# Testing substitutions in a minibinder against peptide deformylase

The target is bacterial peptide deformylase, the enzyme that removes the formyl group from the start of newly made proteins.

Target sequence: MLKIETGKDNEILRTVAPEVKTAELNEAIKLGKEMLKYIKNPKNGGVGLAAPQVGFSTRVIIVSLLKNREDDSFKTIIMINPEIIEHSENMLIDEEGCLSLPGQKGKVKRYESIKVNYIDEKKSKKTLVLSGLSARIVQHEIDHLNGILFIDYLT

Starting binder, a helical protein of 69 residues: SLSPAEREAIVRELKDVLERMLEGHPEFATPEHRRIFDEAKALLDANRDLERAKRLTVELFEKMASQMM

Modelled complex:
């Protein structure tokens, strides 16, 4: 049963997670599916989750994305080895919180739009262009993989 | 035009998003957030007015999601 790692000084949250190698993809996908099951349980909740937050130092995240096109549908996806390869010059400030830092909030400046590469649960390489809240969610979760918490951007 | 399977998948996804935002962390919900949730859930449960249910779910997501990352 997964549980959330908490605390600004938690060692796992502050470690840079290693890249998932090709030979490790099946294990990473299995973890991603467990994380997806965790976040979809209403008692747990959330819209984003990084593997360090559940005690695993590996580059796997779950993100709930709002499509910003014609049908306004949601999808919640697994991203393995997510990497931002392009970003806008413009940035937006908005309030963030984190499942690993209960009771803490703060305004964080993030890129308005990003282009992100990742590997999906079918071992396919994917690229997405995201903006606004979806871009913010992905940036927040990728920071977890680099040992960065949103409070690091606050005074 | 949605097939019945596509419609069911959308309804399931909207309910999933709604439940994850409010039920796990009700401490983040204002009375306004709860009113939006209640209307969207009622429409989805009654299988009525999918477009309004989608708009309400998007509105709630935009208001709450950044606190739940």

The site on the target includes a stretch from I39 to V47 with accessible backbone groups, a hydrophobic patch around F74, and a cleft bordered by E95 to L99 and the helix carrying L133, I137 and H140. The binder meets it with helix 1, the following loop, helix 3 and its C-terminal tail.

All structures and effects on binding here come from a computer model's assessment of the interface, and none is measured. Each candidate makes one substitution in the parent, the best design so far, and replaces it only if predicted to bind better.

## E23→V

Binder E23, in the loop after helix 1, rests against target P42. E23→V is predicted to yield a binder about equivalent to the parent, which stays in place. Valine only grazes P42, suggesting that close contact here contributes little.

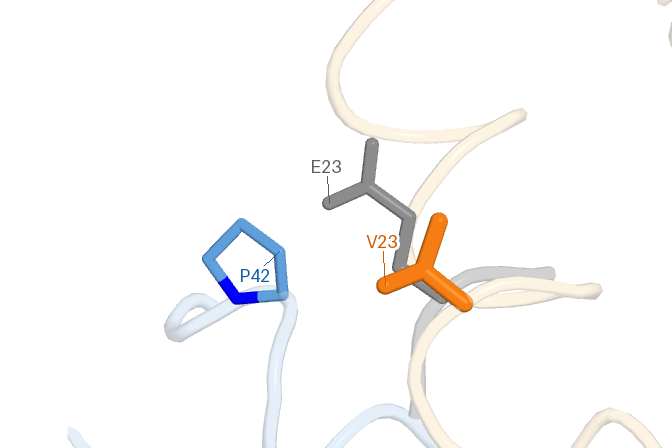
E23→V near target P42, with the old side chain in gray, the new one in orange and the target in blue. The close-ups each come from a single predicted structure, whose polar contacts are dashed; the discussion ignores those that don't recur across predictions.

## G24→L

In the same loop, binder G24 makes a hydrogen bond from its backbone to that of target P42. What G24→L does to predicted binding is reduce it. Leucine lies against target N44, G45 and L99, but the backbone bond is gone. Glycine's small size and flexibility probably permit an approach that a side chain disturbs.

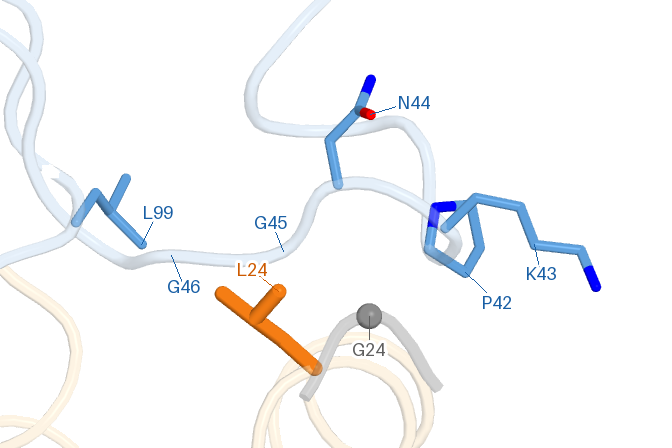
G24→L with target P42 to G46 and L99.

## F61→V

Binder F61, on helix 3, nestles among target V47, S64, F74, L133 and I137. Following F61→V, the binder is expected to bind more weakly. Valine retains only F74. It is hydrophobic too, but apparently too small to fill the space the ring occupies.

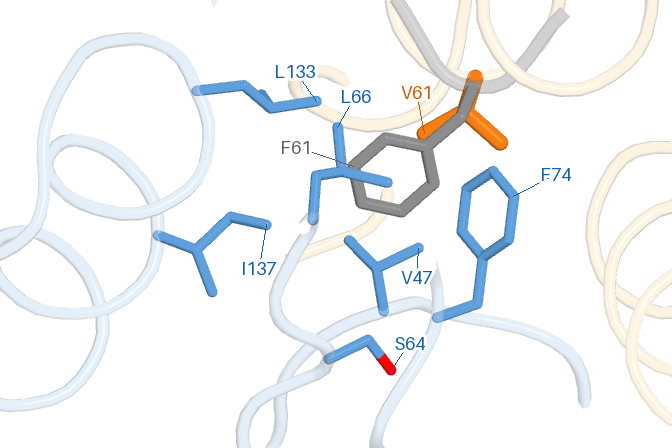
F61→V among target V47, S64, L66, F74, L133 and I137.

## E62→W

Binder E62, also on helix 3, just brushes target L66 and L133. The E62→W variant is modelled as a weaker binder than the parent. Tryptophan reaches target R69, G132 and L133, while binder R20 loses its contact with target G45 and its backbone-to-backbone bond with G46. The bulky ring may gain local contact by shifting the binder elsewhere.

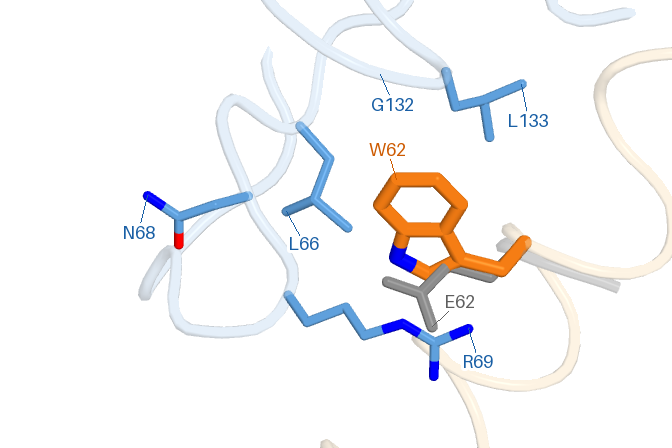
E62→W with target L66, N68, R69, G132 and L133.

## E19→F

Here E19→F is examined, at a helix 1 position that leans on target P42. Predicted binding is enhanced, and this candidate becomes the parent. Phenylalanine touches the same proline, and aromatic rings stack well on proline's ring, which plausibly explains the gain. Contacts also shift elsewhere: binder E13 gains a hydrogen bond to the backbone of target F74, while binder R20 moves off target I39 and G45.

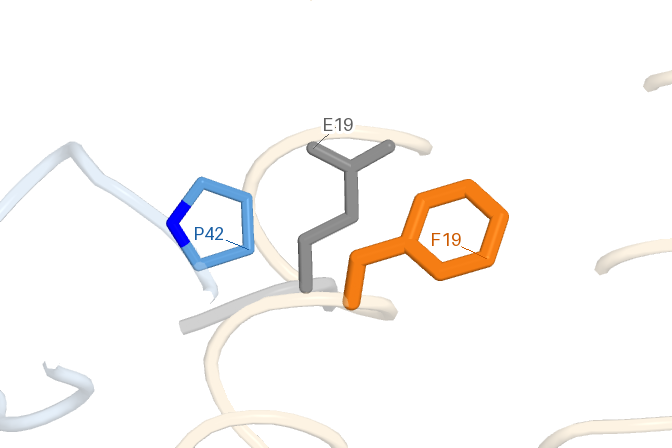
E19→F beside target P42.

## F61→I

In the new parent, binder F61 contacts target V47, F74 and L133. When you put F61→I into the binder, computed affinity falls. Isoleucine keeps only F74, and binder E13 and T57 lose their hold on that same target residue. As with valine, a smaller branched side chain seems unable to span the pocket.

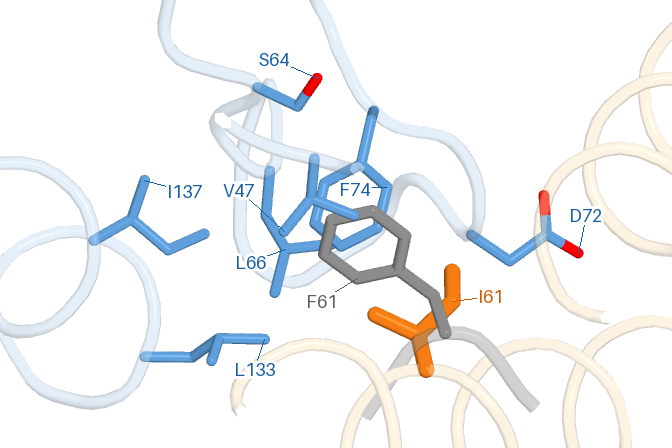
F61→I among target residues including V47, F74, L133 and I137.

## F28→L

Binder F28 sits in a loop and has no lasting contact with the target. F28→L yields a tighter binder in the prediction and is carried forward. Leucine makes no lasting contact either, so the contacts do not explain the gain. An effect on the binder's own loop shape is one possibility.

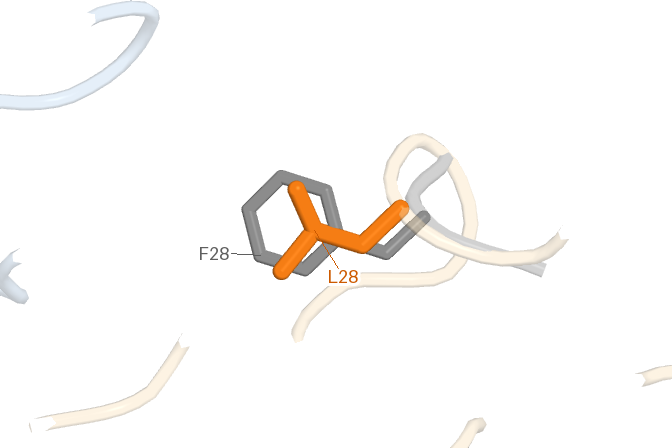
F28→L, with no target residue near enough to be drawn.

## D16→N

Binder D16, on helix 1, does not consistently touch the target in this parent. The predicted effect of D16→N is to improve binding, so it joins E19→F and F28→L in the parent. Asparagine hydrogen-bonds to the backbone of target K40. Its amide can donate a hydrogen bond where charged aspartate cannot, a likely source of the gain. Binder L14 also picks up target F74, and binder R20 engages target I39 and P42.

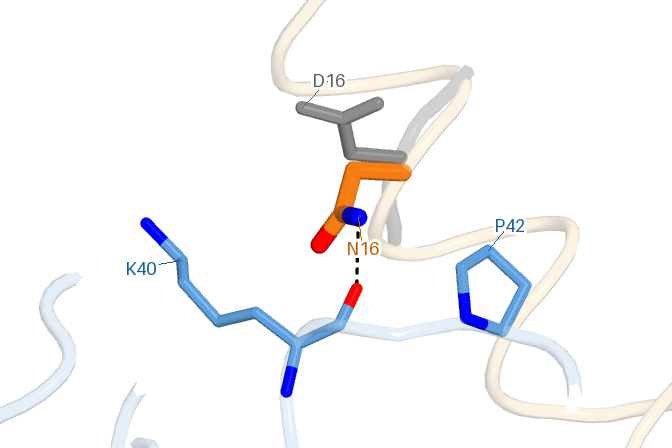
D16→N beside target K40 and P42.

## V17→L

Binder V17, on helix 1, sits against target F74. Following V17→L, the binder is predicted to hold the target more weakly. Leucine still meets F74, while binder R20 trades contact with target P42 for a hydrogen bond to T76. The longer side chain may nudge the helix, though the contacts give no clear cause.

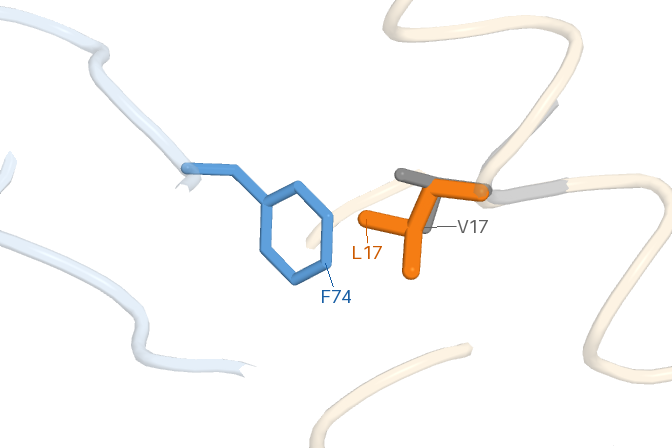
V17→L beside target F74.

## M68→W

In the binder's tail, M68 lies over target G46 and pairs its backbone with that of target V47. The M68→W variant is predicted to be a far weaker binder than the parent. Tryptophan keeps the backbone bond and spreads across target G45 to V47, but binder H25 loses its contacts with target N44 and L99. The large ring probably crowds out the loop carrying H25.

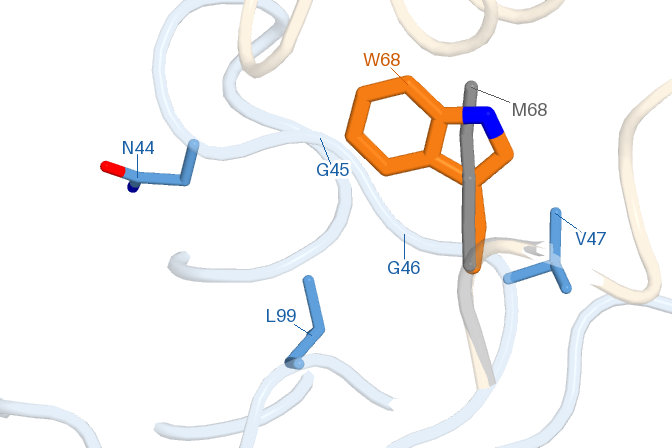
M68→W with target N44 to V47 and L99.

## M69→F

Here M69→F is examined. This terminal binder residue lies among target E96, R136, I137 and H140, with backbone hydrogen bonds to G97 and L99. Modelled binding is diminished by the substitution. Phenylalanine adds target V47 and L133 but loses the bond to G97. Flexible methionine may fit the cleft while leaving the backbone better placed than a rigid ring does.

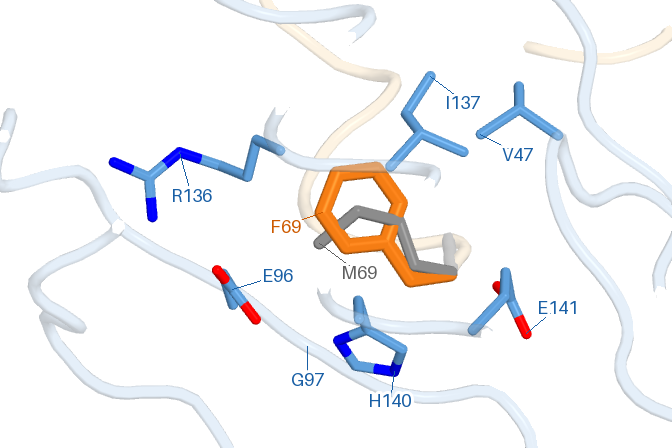
M69→F among target V47, E96, G97, R136, I137, H140 and E141.

## R20→Y

Binder R20, on helix 1, hydrogen-bonds to target S64 and to the backbone of I39 and G46, and runs alongside K40 and P42. When you put R20→Y into the binder, predicted affinity falls sharply. Tyrosine touches target I39 and K40 without those bonds, and binder N16 loses its bond to K40. A broad, stiff ring may fit badly here and unseat its neighbour on the helix.

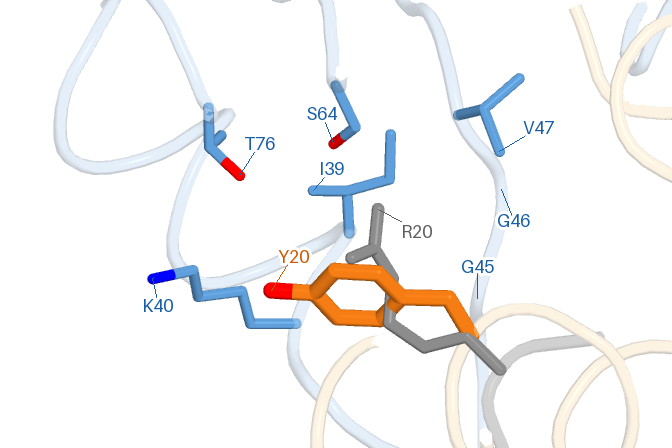
R20→Y with target I39, K40, G45 to V47, S64 and T76.

## K54→A

Binder K54, on helix 3, contacts target D72. K54→A yields a binder computed to be roughly equivalent to the parent and is not kept. Alanine still touches D72, so lysine's length and charge seem to add little, even beside an acidic residue.

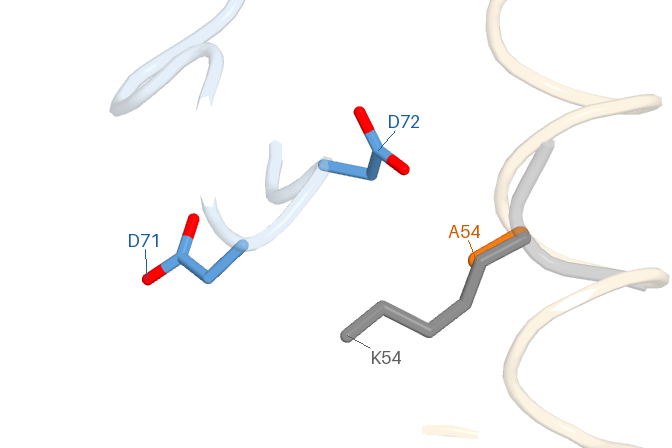
K54→A near target D71 and D72.

## G24→E

Binder G24 still holds its backbone bond to target P42. What G24→E does to predicted binding is reduce it greatly. Glutamate finds no stable partner, binder R20 and E23 both come away from P42, and R20 loses its bond to target I39. Since hydrophobic and charged replacements both break the backbone bond, the likely problem is making room for a sizeable side chain.

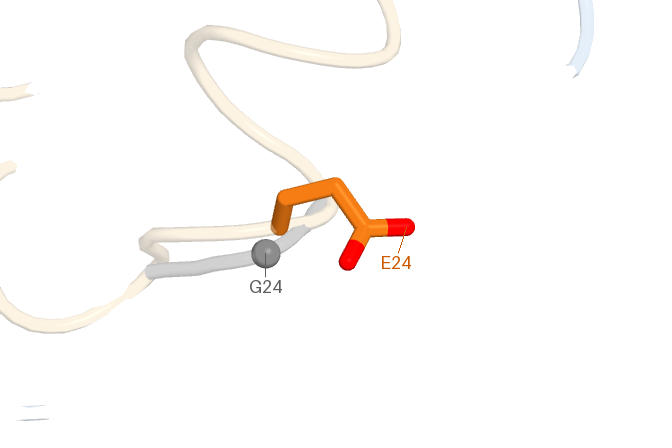
G24→E, with the old binder laid onto the new pose and no target residue near enough to be drawn.

## R20→I

This candidate returns to binder R20 and its hydrogen bonds to target I39, G46 and S64. Following R20→I, the binder is expected to bind about as strongly as before, and the parent is unchanged. Isoleucine makes none of those bonds but fits against target K40, P42, G45 and G46. Close packing can apparently replace them, which points to shape as tyrosine's problem.

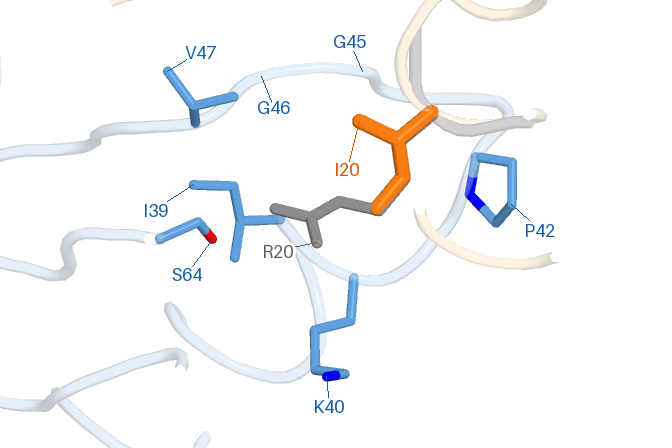
R20→I with target I39, K40, P42, G45 to V47 and S64.

## N16→R

Binder N16 hydrogen-bonds to the backbone of target K40. The N16→R variant is computed to be a weaker binder than the parent. Arginine only skims target K40 and P42, and binder L14 loses target F74. Arginine can donate hydrogen bonds too, but is probably too long to place a donor where asparagine does.

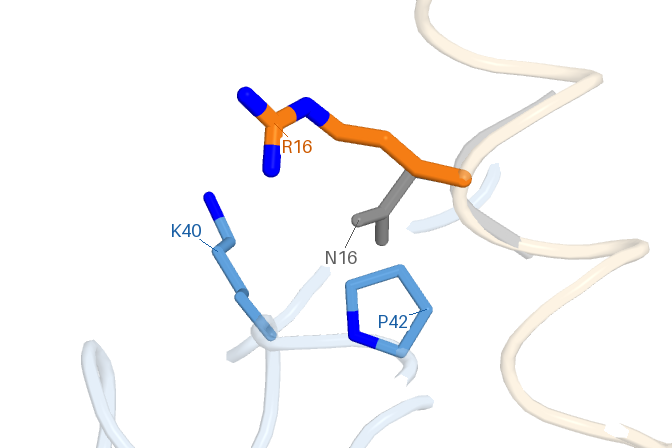
N16→R beside target K40 and P42.

## Q67→T

Here Q67→T is examined at the end of helix 3, where the binder's glutamine hydrogen-bonds to the backbone of target E95. Predicted binding is essentially unaffected, and the parent stays. Threonine loses the bond and only brushes target E96, G97 and C98, suggesting that this bond is dispensable.

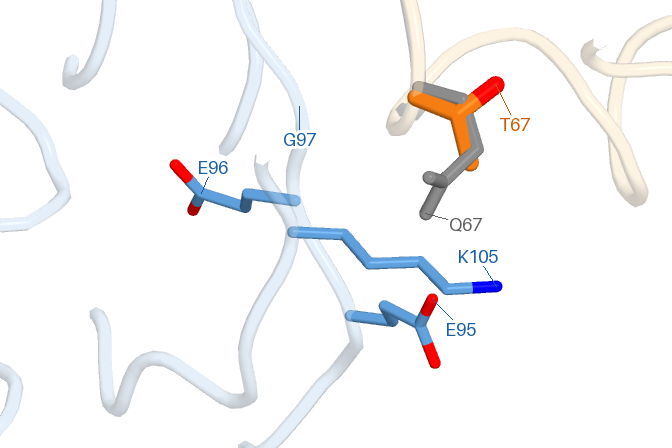
Q67→T near target E95, E96, G97 and K105.

## Q67→H

The parent thus retains Q67 and its bond to target E95. When you put Q67→H into the binder, computed affinity holds, and the substitution is not adopted. Histidine rests against E95 without the hydrogen bond, further evidence of a tolerant position.

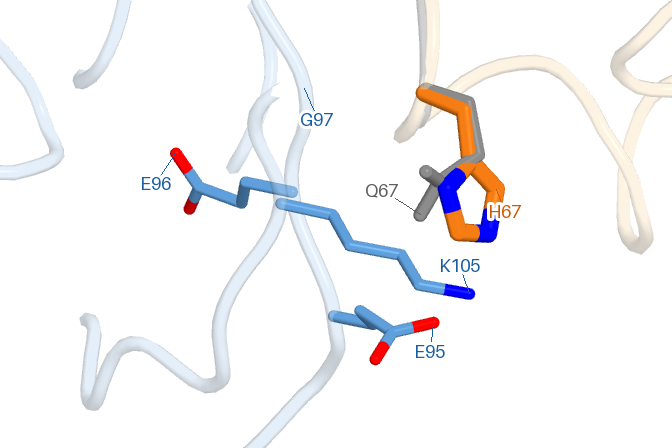
Q67→H near target E95, E96, G97 and K105.

## E23→I

Binder E23 still rests against target P42. E23→I is predicted to yield a binder on a par with the parent, so glutamate stays. Isoleucine keeps the P42 contact, while binder R20 loses its bond to target I39. As with valine, exchanging charge for a hydrophobic group seems to matter little here.

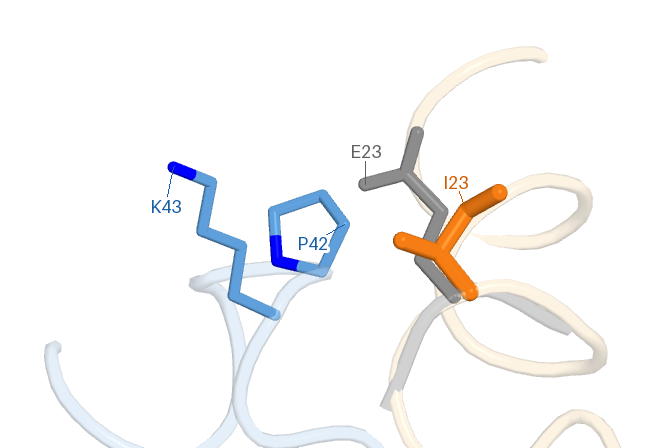
E23→I beside target P42 and K43.

## The resulting design: D16→N, E19→F and F28→L

The best design carries these three substitutions. It is predicted to bind far better than the starting binder, and its interface is modelled with confidence.

Final sequence: SLSPAEREAIVRELKNVLFRMLEGHPELATPEHRRIFDEAKALLDANRDLERAKRLTVELFEKMASQMM

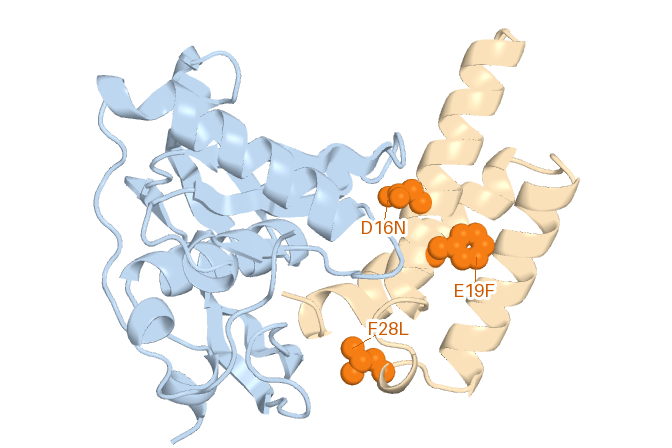
The final complex, with the target in pale blue, the binder in pale orange and the side chains of binder N16, F19 and L28 as orange spheres.

## What this target wants from a binder

Along target I39 to G46, the predictions favor a close fit to the backbone: a short hydrogen-bond donor at binder position 16, an aromatic ring at 19 against target P42, and glycine at 24. Binder position 20 accepts either arginine's hydrogen bonds or isoleucine's compact packing. Away from the interface, leucine is favored over phenylalanine at 28, for reasons that remain unclear.

Around target F74, they favor a full phenylalanine ring at binder position 61 and valine over leucine at 17. In the tail, they favor flexible methionines at 68 and 69, with the backbone bonded to target V47, G97 and L99. Binder positions 23, 54 and 67 tolerate the replacements tried, without predicted gain.

The binder changes to avoid, by these predictions, are shrinking F61, giving G24 a sizeable side chain, lengthening N16 to arginine, and placing large rings at 20, 62, 68 or 69. A bigger residue can touch more of the target and still lower predicted affinity, so check what each substitution costs the backbone hydrogen bonds around it.